Substitutions in an antibody Fv against a Parvimonas DUF5301 protein

The target is a DUF5301 domain-containing protein from Parvimonas: MKNFKKYLVLLFCLTLLSACGRDKIVLPKPADLDYIKVVRVMNKIDEKEILKIENQEEIKNFVDEISGATKTKDESIQDEPVNVDMYFKVEFYHKVSKDNPSKLYIYKTKKYTEKEYIYFEQPYRGIFKKNLNDLKFIKGLQ

The starting Fv, numbered sequentially along each chain, is: VH: QVQLVQSGAEVKKPGSSVKVSCKASGYKSRFYSINWVRQAPGQGLEWMGEILAHSGRIYYNEKFKAKATITADKSTSTAYMELSSLRSEDTAVYYCARRIFPLDEITYYWGQGTTVTVSS VL: DIQMTQSPSSLSASVGDRVTITCRASQDVGNSVNWYQQKPGKAPKLLIYYADKLQSGVPSRFSGSGSGTDFTFTISSLQPEDIATYFCQQESRNLDTFGGGTKVEIK

Computed backbone of the complex, before any changes:
Amino acid sequence: MKNFKKYLVLLFCLTLLSACGRDKIVLPKPADLDYIKVVRVMNKIDEKEILKIENQEEIKNFVDEISGATKTKDESIQDEPVNVDMYFKVEFYHKVSKDNPSKLYIYKTKKYTEKEYIYFEQPYRGIFKKNLNDLKFIKGLQ
Amino acid sequence: QVQLVQSGAEVKKPGSSVKVSCKASGYKSRFYSINWVRQAPGQGLEWMGEILAHSGRIYYNEKFKAKATITADKSTSTAYMELSSLRSEDTAVYYCARRIFPLDEITYYWGQGTTVTVSS
Amino acid sequence: DIQMTQSPSSLSASVGDRVTITCRASQDVGNSVNWYQQKPGKAPKLLIYYADKLQSGVPSRFSGSGSGTDFTFTISSLQPEDIATYFCQQESRNLDTFGGGTKVEIK
């Protein structure tokens, strides 16, 4: 009886550790950013800068809204999204490392018939998703 | 409801300039551009260029780079196109059109057009 | 520069007929082709975007297809209110180009 309770507690701890191990997107701290540039990419070849976010409150709102996106089972194994005709390339320009912005890709995908999720891809780190209804700032910008 | 209202018709002499305005109302998105398109009498549509509302980035059709200057005033939600050194061939209806860049679609809203007549 | 060759320049058809209009791009433009309707004295109205997507509020008798260089616009059953000039437009490479237009009339 005592050993069984010990194993049950250990099992619950293992299940809690598995739940706590759920990966979430890791984004730059807003205070470290100088500005954010959003570029629409269409058909892999057509790039158009559509937004430059320089206001610190807007930078914070942009980053915070994407925070909490949850990892999908799909891997990111290339520099840019594949099988996506149109995506936004988000470039995070850091105050101290201006030459080499960190990148995030935002898109919808045909793999998924319901239109409630937006996908966030960090090259070689993962593909994450968040419900469109939780993206009030980004949705309102559209 | 989004609306684009353009300035009124202009009659100009050769060699002069004209500045056409395009004011957006009902504006909710920062992800849009204002495009300029001309239509000469009895002819088709020609894209002249666009300005991105937030970034201020401008893309020109090479044919019109020396003729047209595209600008915007963010505080009034108004885009402008100035045509210089007017010639009779510049007689046309000039449209502005707002392009919105949503994540999975593109939409256009067109102004009513501004007729510019260049006559001696 | 990318040219859009639109055919035919005009056509005449009966109410209920299927109408087909084509555009050919001089270069590969992917699916970056839109279709517009223009009635006399009015600004163009977007019907189809990204080659085959129907704009909200546009009747389902309008459709588009194609990719790369060859694009087709179809009215499945022509109605009297469809009398207009129709234009294709490409938006690849940060350059918009319109086709020459197709005037559609009722017999």

All structures and effects on binding here are computed by a model, not measured.

Trial 1 changes VH K to I at position 28 and VH R to K at position 30. With these two CDR-H1 substitutions, predicted binding holds steady, and the starting design remains the baseline. Neither residue at VH 28 makes a lasting contact. At VH 30, lysine keeps the arginine's salt bridge to E58 on a target helix, so either cation seems to serve.

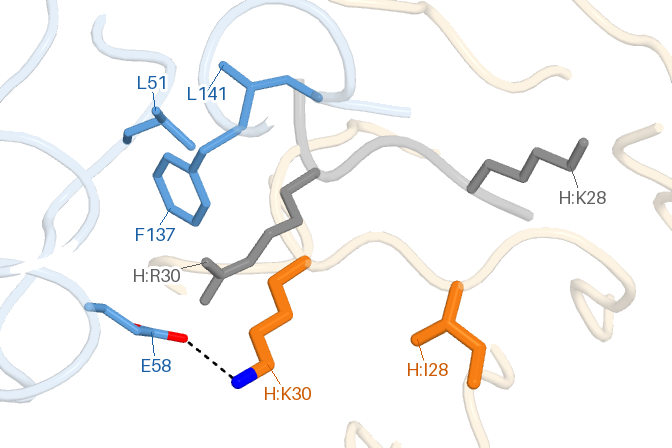
VH R to K at position 30 and K to I at position 28, with old side chains gray, new ones orange, and target L51, E58, F137 and L141 blue. In every panel, a dashed line is a polar contact in that particular model; the text goes by what most predictions agree on, which may be fewer bonds.

In trial 2, VH S to V at position 55 yields a binder predicted to match the baseline, so the serine stays. This CDR-H2 serine only grazes target E49 and K52, whereas valine rests against E49 and L51. Elsewhere, VL K53 gains a salt bridge to target D85. The added contacts bring no evident benefit.

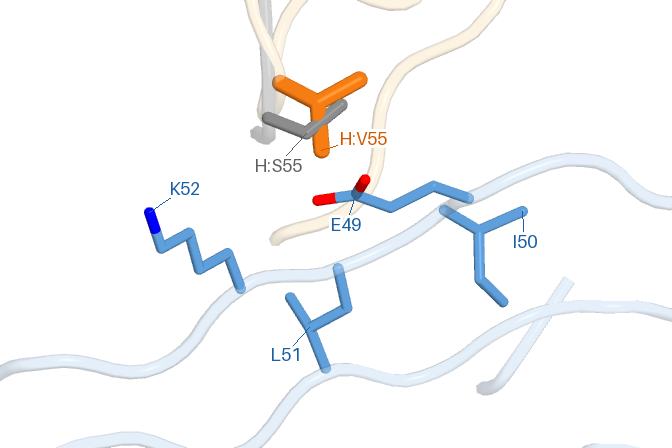
VH S to V at position 55, beside target E49, I50, L51 and K52.

Trial 3 is VL G to Y at position 30. What this does to predicted binding is strengthen it, and the variant becomes the baseline. Glycine in CDR-L1 hardly reaches target N43, while the tyrosine lies against both N43 and I45, probably covering surface that was left open. Farther off, VH S55 gains hydrogen bonds to the backbone of target E49 and I50, and VL N31 loses one to target D85, so the effect may not be wholly local.

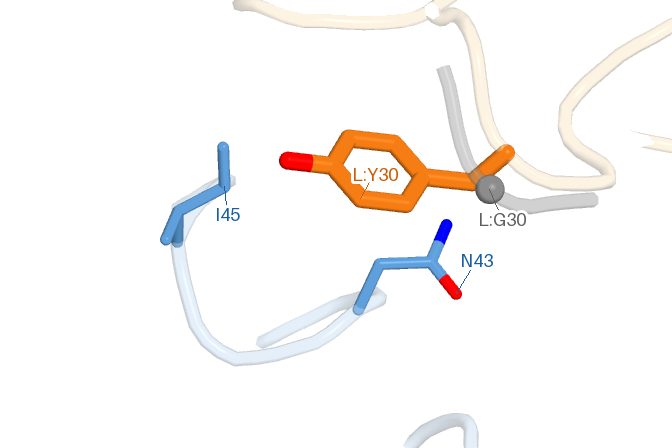
VL G to Y at position 30, beside target N43 and I45.

Trial 4 combines VH P to R at position 102 with VL S to E at position 32. If tested, the pair is expected to come out ahead of the baseline, and both are carried forward. In CDR-H3, proline touches only target Q142; arginine contacts L141 as well and hydrogen bonds to the Q142 backbone. VL E32 keeps the serine's hydrogen bond to target N43 and adds contact with M42, though it brings a negative charge near target D46. Either substitution could account for the gain.

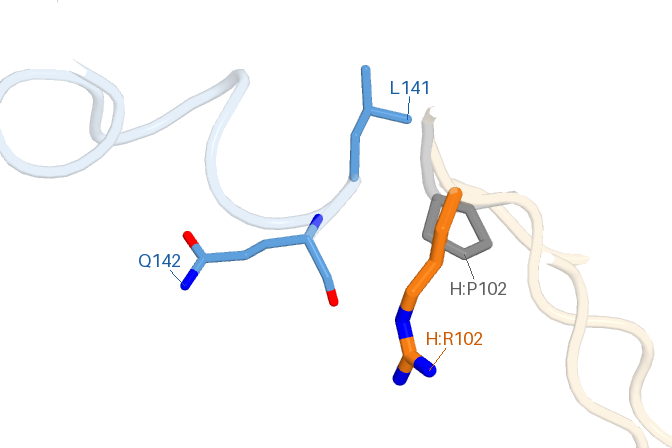
VH P to R at position 102, beside target L141 and Q142.

Trial 5 changes VH R to G at position 102 and VH L to P at position 103. With these, predicted binding weakens sharply, and the baseline stands. Glycine gives up the arginine's hold on target L141 and Q142. The leucine sits among target F88, I106, Y107, K108, I118 and L141, with a main-chain hydrogen bond to L141, and proline retains only the I118 contact. Proline also has no amide hydrogen to donate. Emptying this largely hydrophobic site is a likely cost, though the two substitutions cannot be separated.

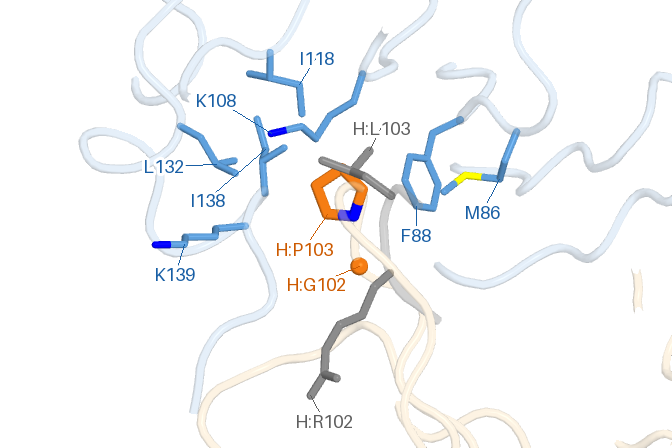
VH L to P at position 103 and R to G at position 102, with target residues including M86, F88, K108 and I118.

In trial 6, VH R to L at position 30 and VL E to R at position 32 together yield a much looser predicted binder, and neither is kept. Leucine loses the salt bridge to target E58 and only brushes L51 and F137. VL R32 still touches target M42 but no longer hydrogen bonds to N43. Removing the like-charge pairing with target D46 apparently cannot make up for these losses.

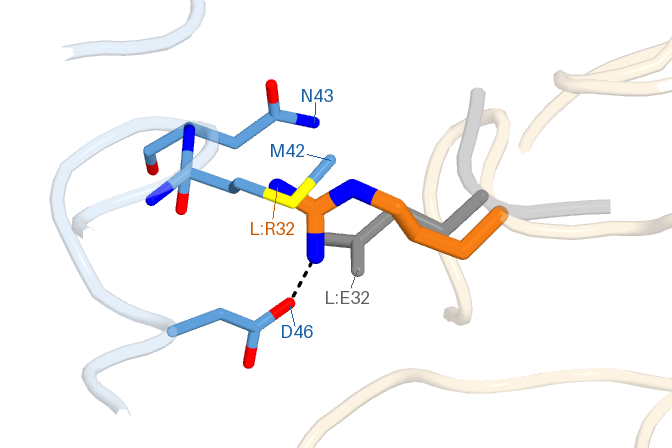
VL E to R at position 32, beside target M42, N43 and D46.

Trial 7 changes VH H to N at position 54 and VH S to A at position 55. What the pair does to modelled binding is strengthen it, giving a new baseline. The histidine contacts target L51, K52 and I53; asparagine keeps L51 and bonds to K52 main chain to main chain. Alanine gives up the serine's hydrogen bonds and lies against target E49, I50 and L51. Smaller side chains may let CDR-H2 settle better on this strand, but VH Y59 and VL N94 also lose contacts, so the gain has no clear explanation.

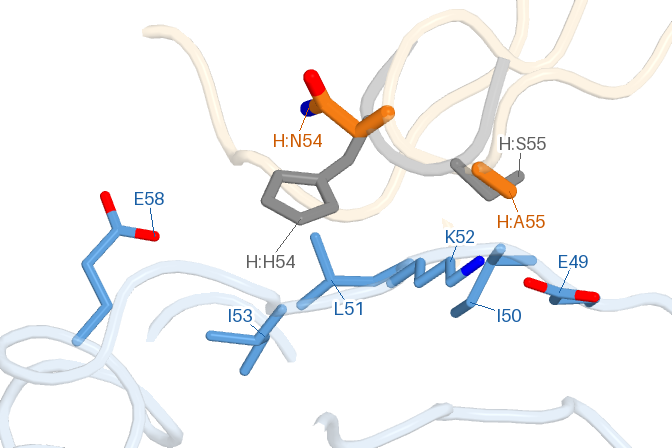
VH S to A at position 55 and H to N at position 54, with target E49 through I53 and E58.

Trial 8 pairs VH S to T at position 29 with VL N to D at position 94. If tested, this variant is expected to fall far behind the baseline, and it is dropped. In the baseline, VH S29 hydrogen bonds to the backbone of target G140, while VL N94 bonds to the backbone of target E47 and touches K48. The variant cannot be placed reliably on the target, so its contacts are unknown. Aspartate would remove a side-chain donor and add charge near target D46 and E47, and threonine might crowd its site, but both ideas are conjecture.

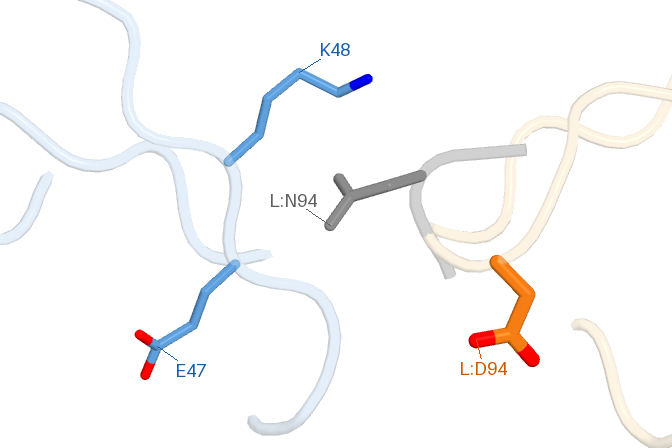
VL N to D at position 94, laid onto the earlier design's pose beside target E47 and K48.

Trial 9 is VL S to F at position 92. With this substitution, computed binding is essentially unchanged, and the baseline keeps its serine. That CDR-L3 serine scarcely meets target D46, whereas the ring lies across I45 and D46. Nearby, VL N94 trades its hydrogen bond to the target E47 backbone for one to K48. There seems to be room for bulk here, but no net reward.

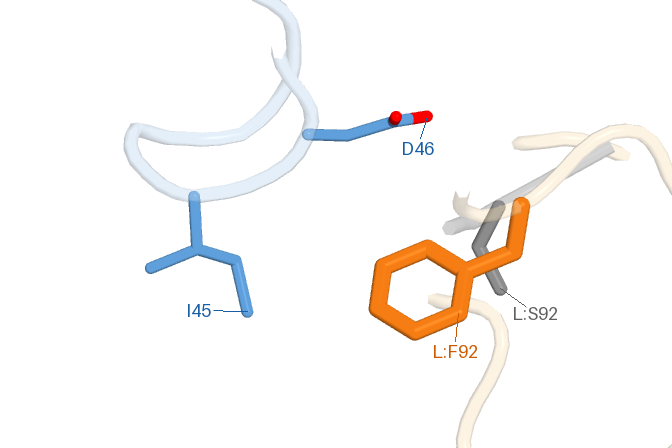
VL S to F at position 92, beside target I45 and D46.

In trial 10, VL Y to F at position 30 and VL Y to N at position 50, applied to the baseline, yield a binder predicted to be equivalent, and are not adopted. Phenylalanine covers target N43 and I45 as tyrosine does, suggesting that the ring matters more than the hydroxyl. In CDR-L2, asparagine loses most of the tyrosine's contact with target M42, which looks dispensable in this pairing.

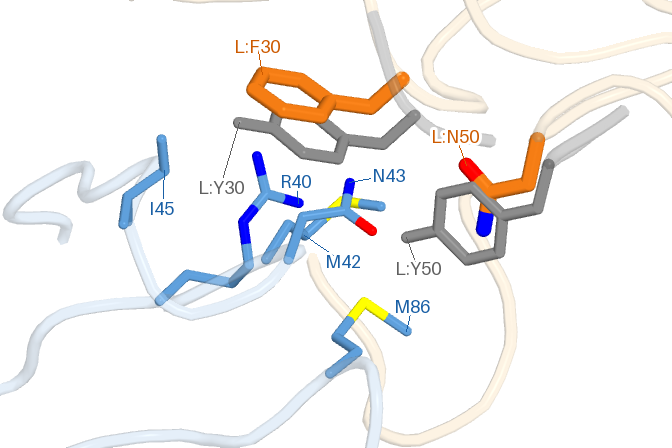
VL Y to F at position 30 and Y to N at position 50, with target R40, M42, N43, I45 and M86.

Trial 11 is VL R to N at position 93. What it does to predicted binding is leave it as it is, and the baseline is unchanged. Both residues hydrogen bond to target D46 through their own backbone, which probably explains why the side chain can be exchanged.

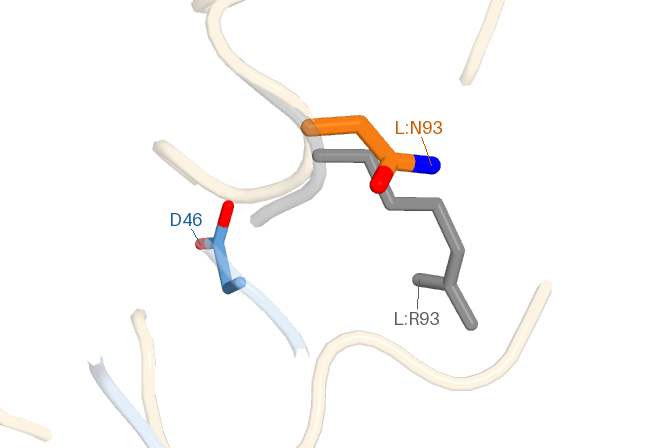
VL R to N at position 93, beside target D46.

Trial 12 is VH R to L at position 30, this time alone. If tested, it is expected to come out far behind the baseline, so the arginine stays. Leucine still touches target F137 but cannot pair with E58. In addition, VH S29 loses its hydrogen bond to target G140, and VH R102 its contact with target L141. Since lysine is tolerated in trial 1, the positive charge appears to be what matters, perhaps also steadying the neighbouring contacts. This substitution could explain trial 6 by itself, leaving the effect of VL R32 unresolved.

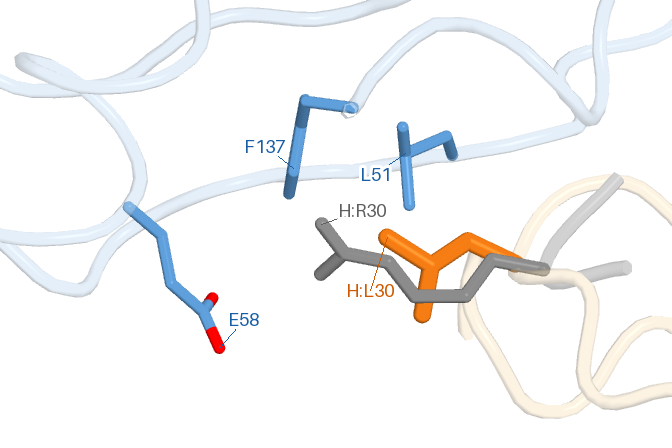
VH R to L at position 30, beside target L51, E58 and F137.

Trial 13 joins VH R to L at position 30 to VL S to F at position 92. With both, predicted binding weakens, and the baseline is retained. The salt bridge to target E58 is again missing, and leucine only skims I50 and L51. VH S29 and R102 lose their hydrogen bonds to the target backbone at G140 and Q142. VL F92 covers target I45 and D46 as before, and although the drop is smaller than in trial 12, that packing does not appear to replace the charge pair.

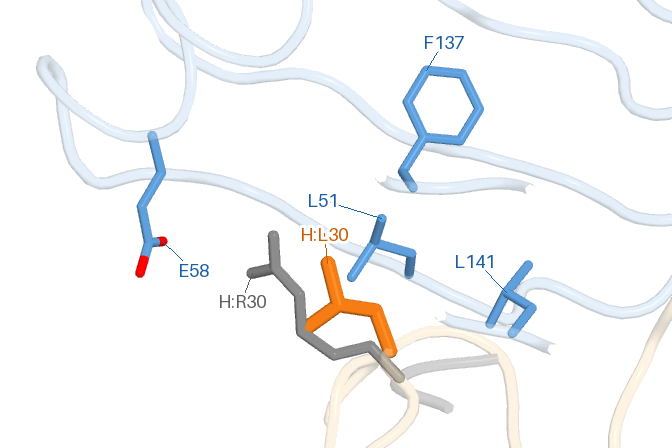
VH R to L at position 30, with target L51, E58, F137 and L141.

In trial 14, VH R to M at position 102 and VL Y to E at position 50 yield a looser predicted binder, and both are set aside. Methionine preserves the contacts with target L141 and Q142 but cannot make the arginine's hydrogen bond to the Q142 backbone. Glutamate, like the tyrosine, touches target M42. The tolerance of asparagine at VL 50 points toward the lost hydrogen bond as the cause, though a carboxylate against a nonpolar methionine could carry its own cost.

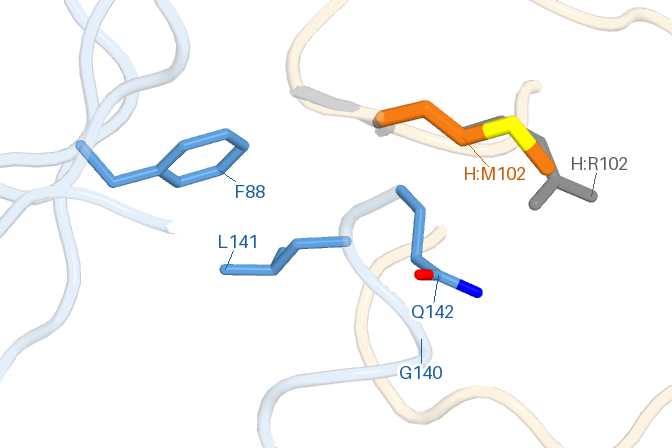
VH R to M at position 102, with target F88, G140, L141 and Q142.

Trial 15 combines VH D to N at position 104 with VL S to F at position 92. The pair leaves computed binding about where it was, and is not carried forward. Asparagine loses the aspartate's salt bridge to target K108 and makes only glancing contact with K108 and M86, while VL F92 again lies on target I45 and D46. Since the phenylalanine alone is neutral, this salt bridge seems to matter much less than the one to target E58.

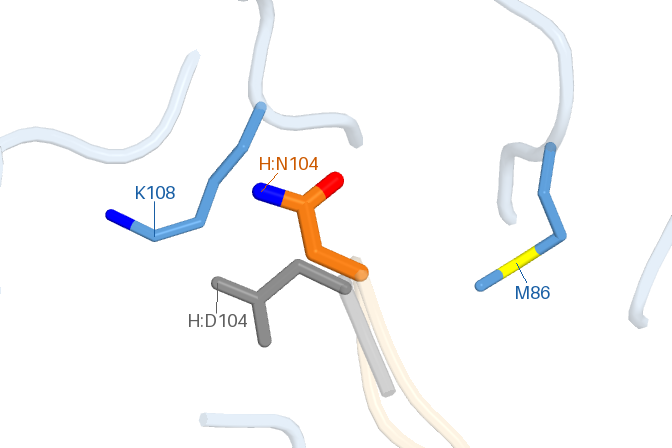
VH D to N at position 104, beside target M86 and K108.

The best design is the baseline set in trial 7, carrying VH N54, A55 and R102 with VL Y30 and E32. It is predicted to bind far better than the start, and its interface is modelled with confidence. Its sequence is: VH: QVQLVQSGAEVKKPGSSVKVSCKASGYKSRFYSINWVRQAPGQGLEWMGEILANAGRIYYNEKFKAKATITADKSTSTAYMELSSLRSEDTAVYYCARRIFRLDEITYYWGQGTTVTVSS VL: DIQMTQSPSSLSASVGDRVTITCRASQDVYNEVNWYQQKPGKAPKLLIYYADKLQSGVPSRFSGSGSGTDFTFTISSLQPEDIATYFCQQESRNLDTFGGGTKVEIK

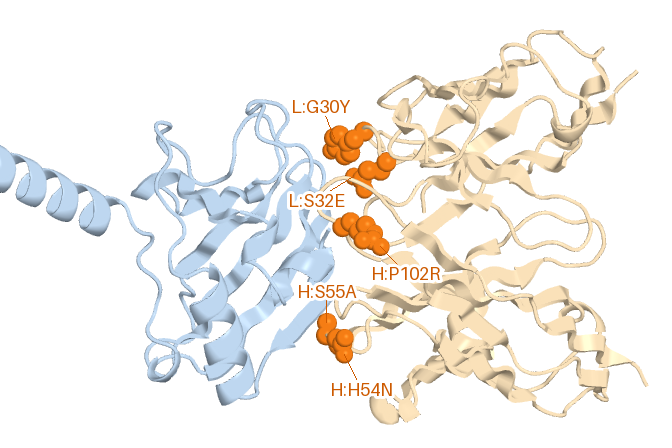
The whole final complex, with the target pale blue, the binder pale orange, and side chains that differ from the start as orange spheres.

Against this target, the predictions favor a positive side chain at VH 30 to pair with target E58, and an aromatic ring at VL 30 over target N43 and I45. In CDR-H3 they favor arginine at VH 102, bonded to the target Q142 backbone, and leucine at VH 103 among target F88, I106, I118 and L141. They also favor compact residues at VH 54 and 55 along the target strand from E49 to K52, and a hydrogen-bond partner for target N43 at VL 32. Support for these CDR-H3, CDR-H2 and VL 32 choices comes from paired substitutions. VH F31, E50, L52, R57 and F101 make further contacts around that strand, but are never varied.

The clearest thing to avoid is leucine in place of the cation at VH 30. The predictions also disfavor three pairs: VH G102 with P103, VH M102 with VL E50, and VH T29 with VL D94. Extra bulk at VH 55 or VL 92 adds contact without improving predicted binding, and the charges at VL 93 and VH 104 appear expendable.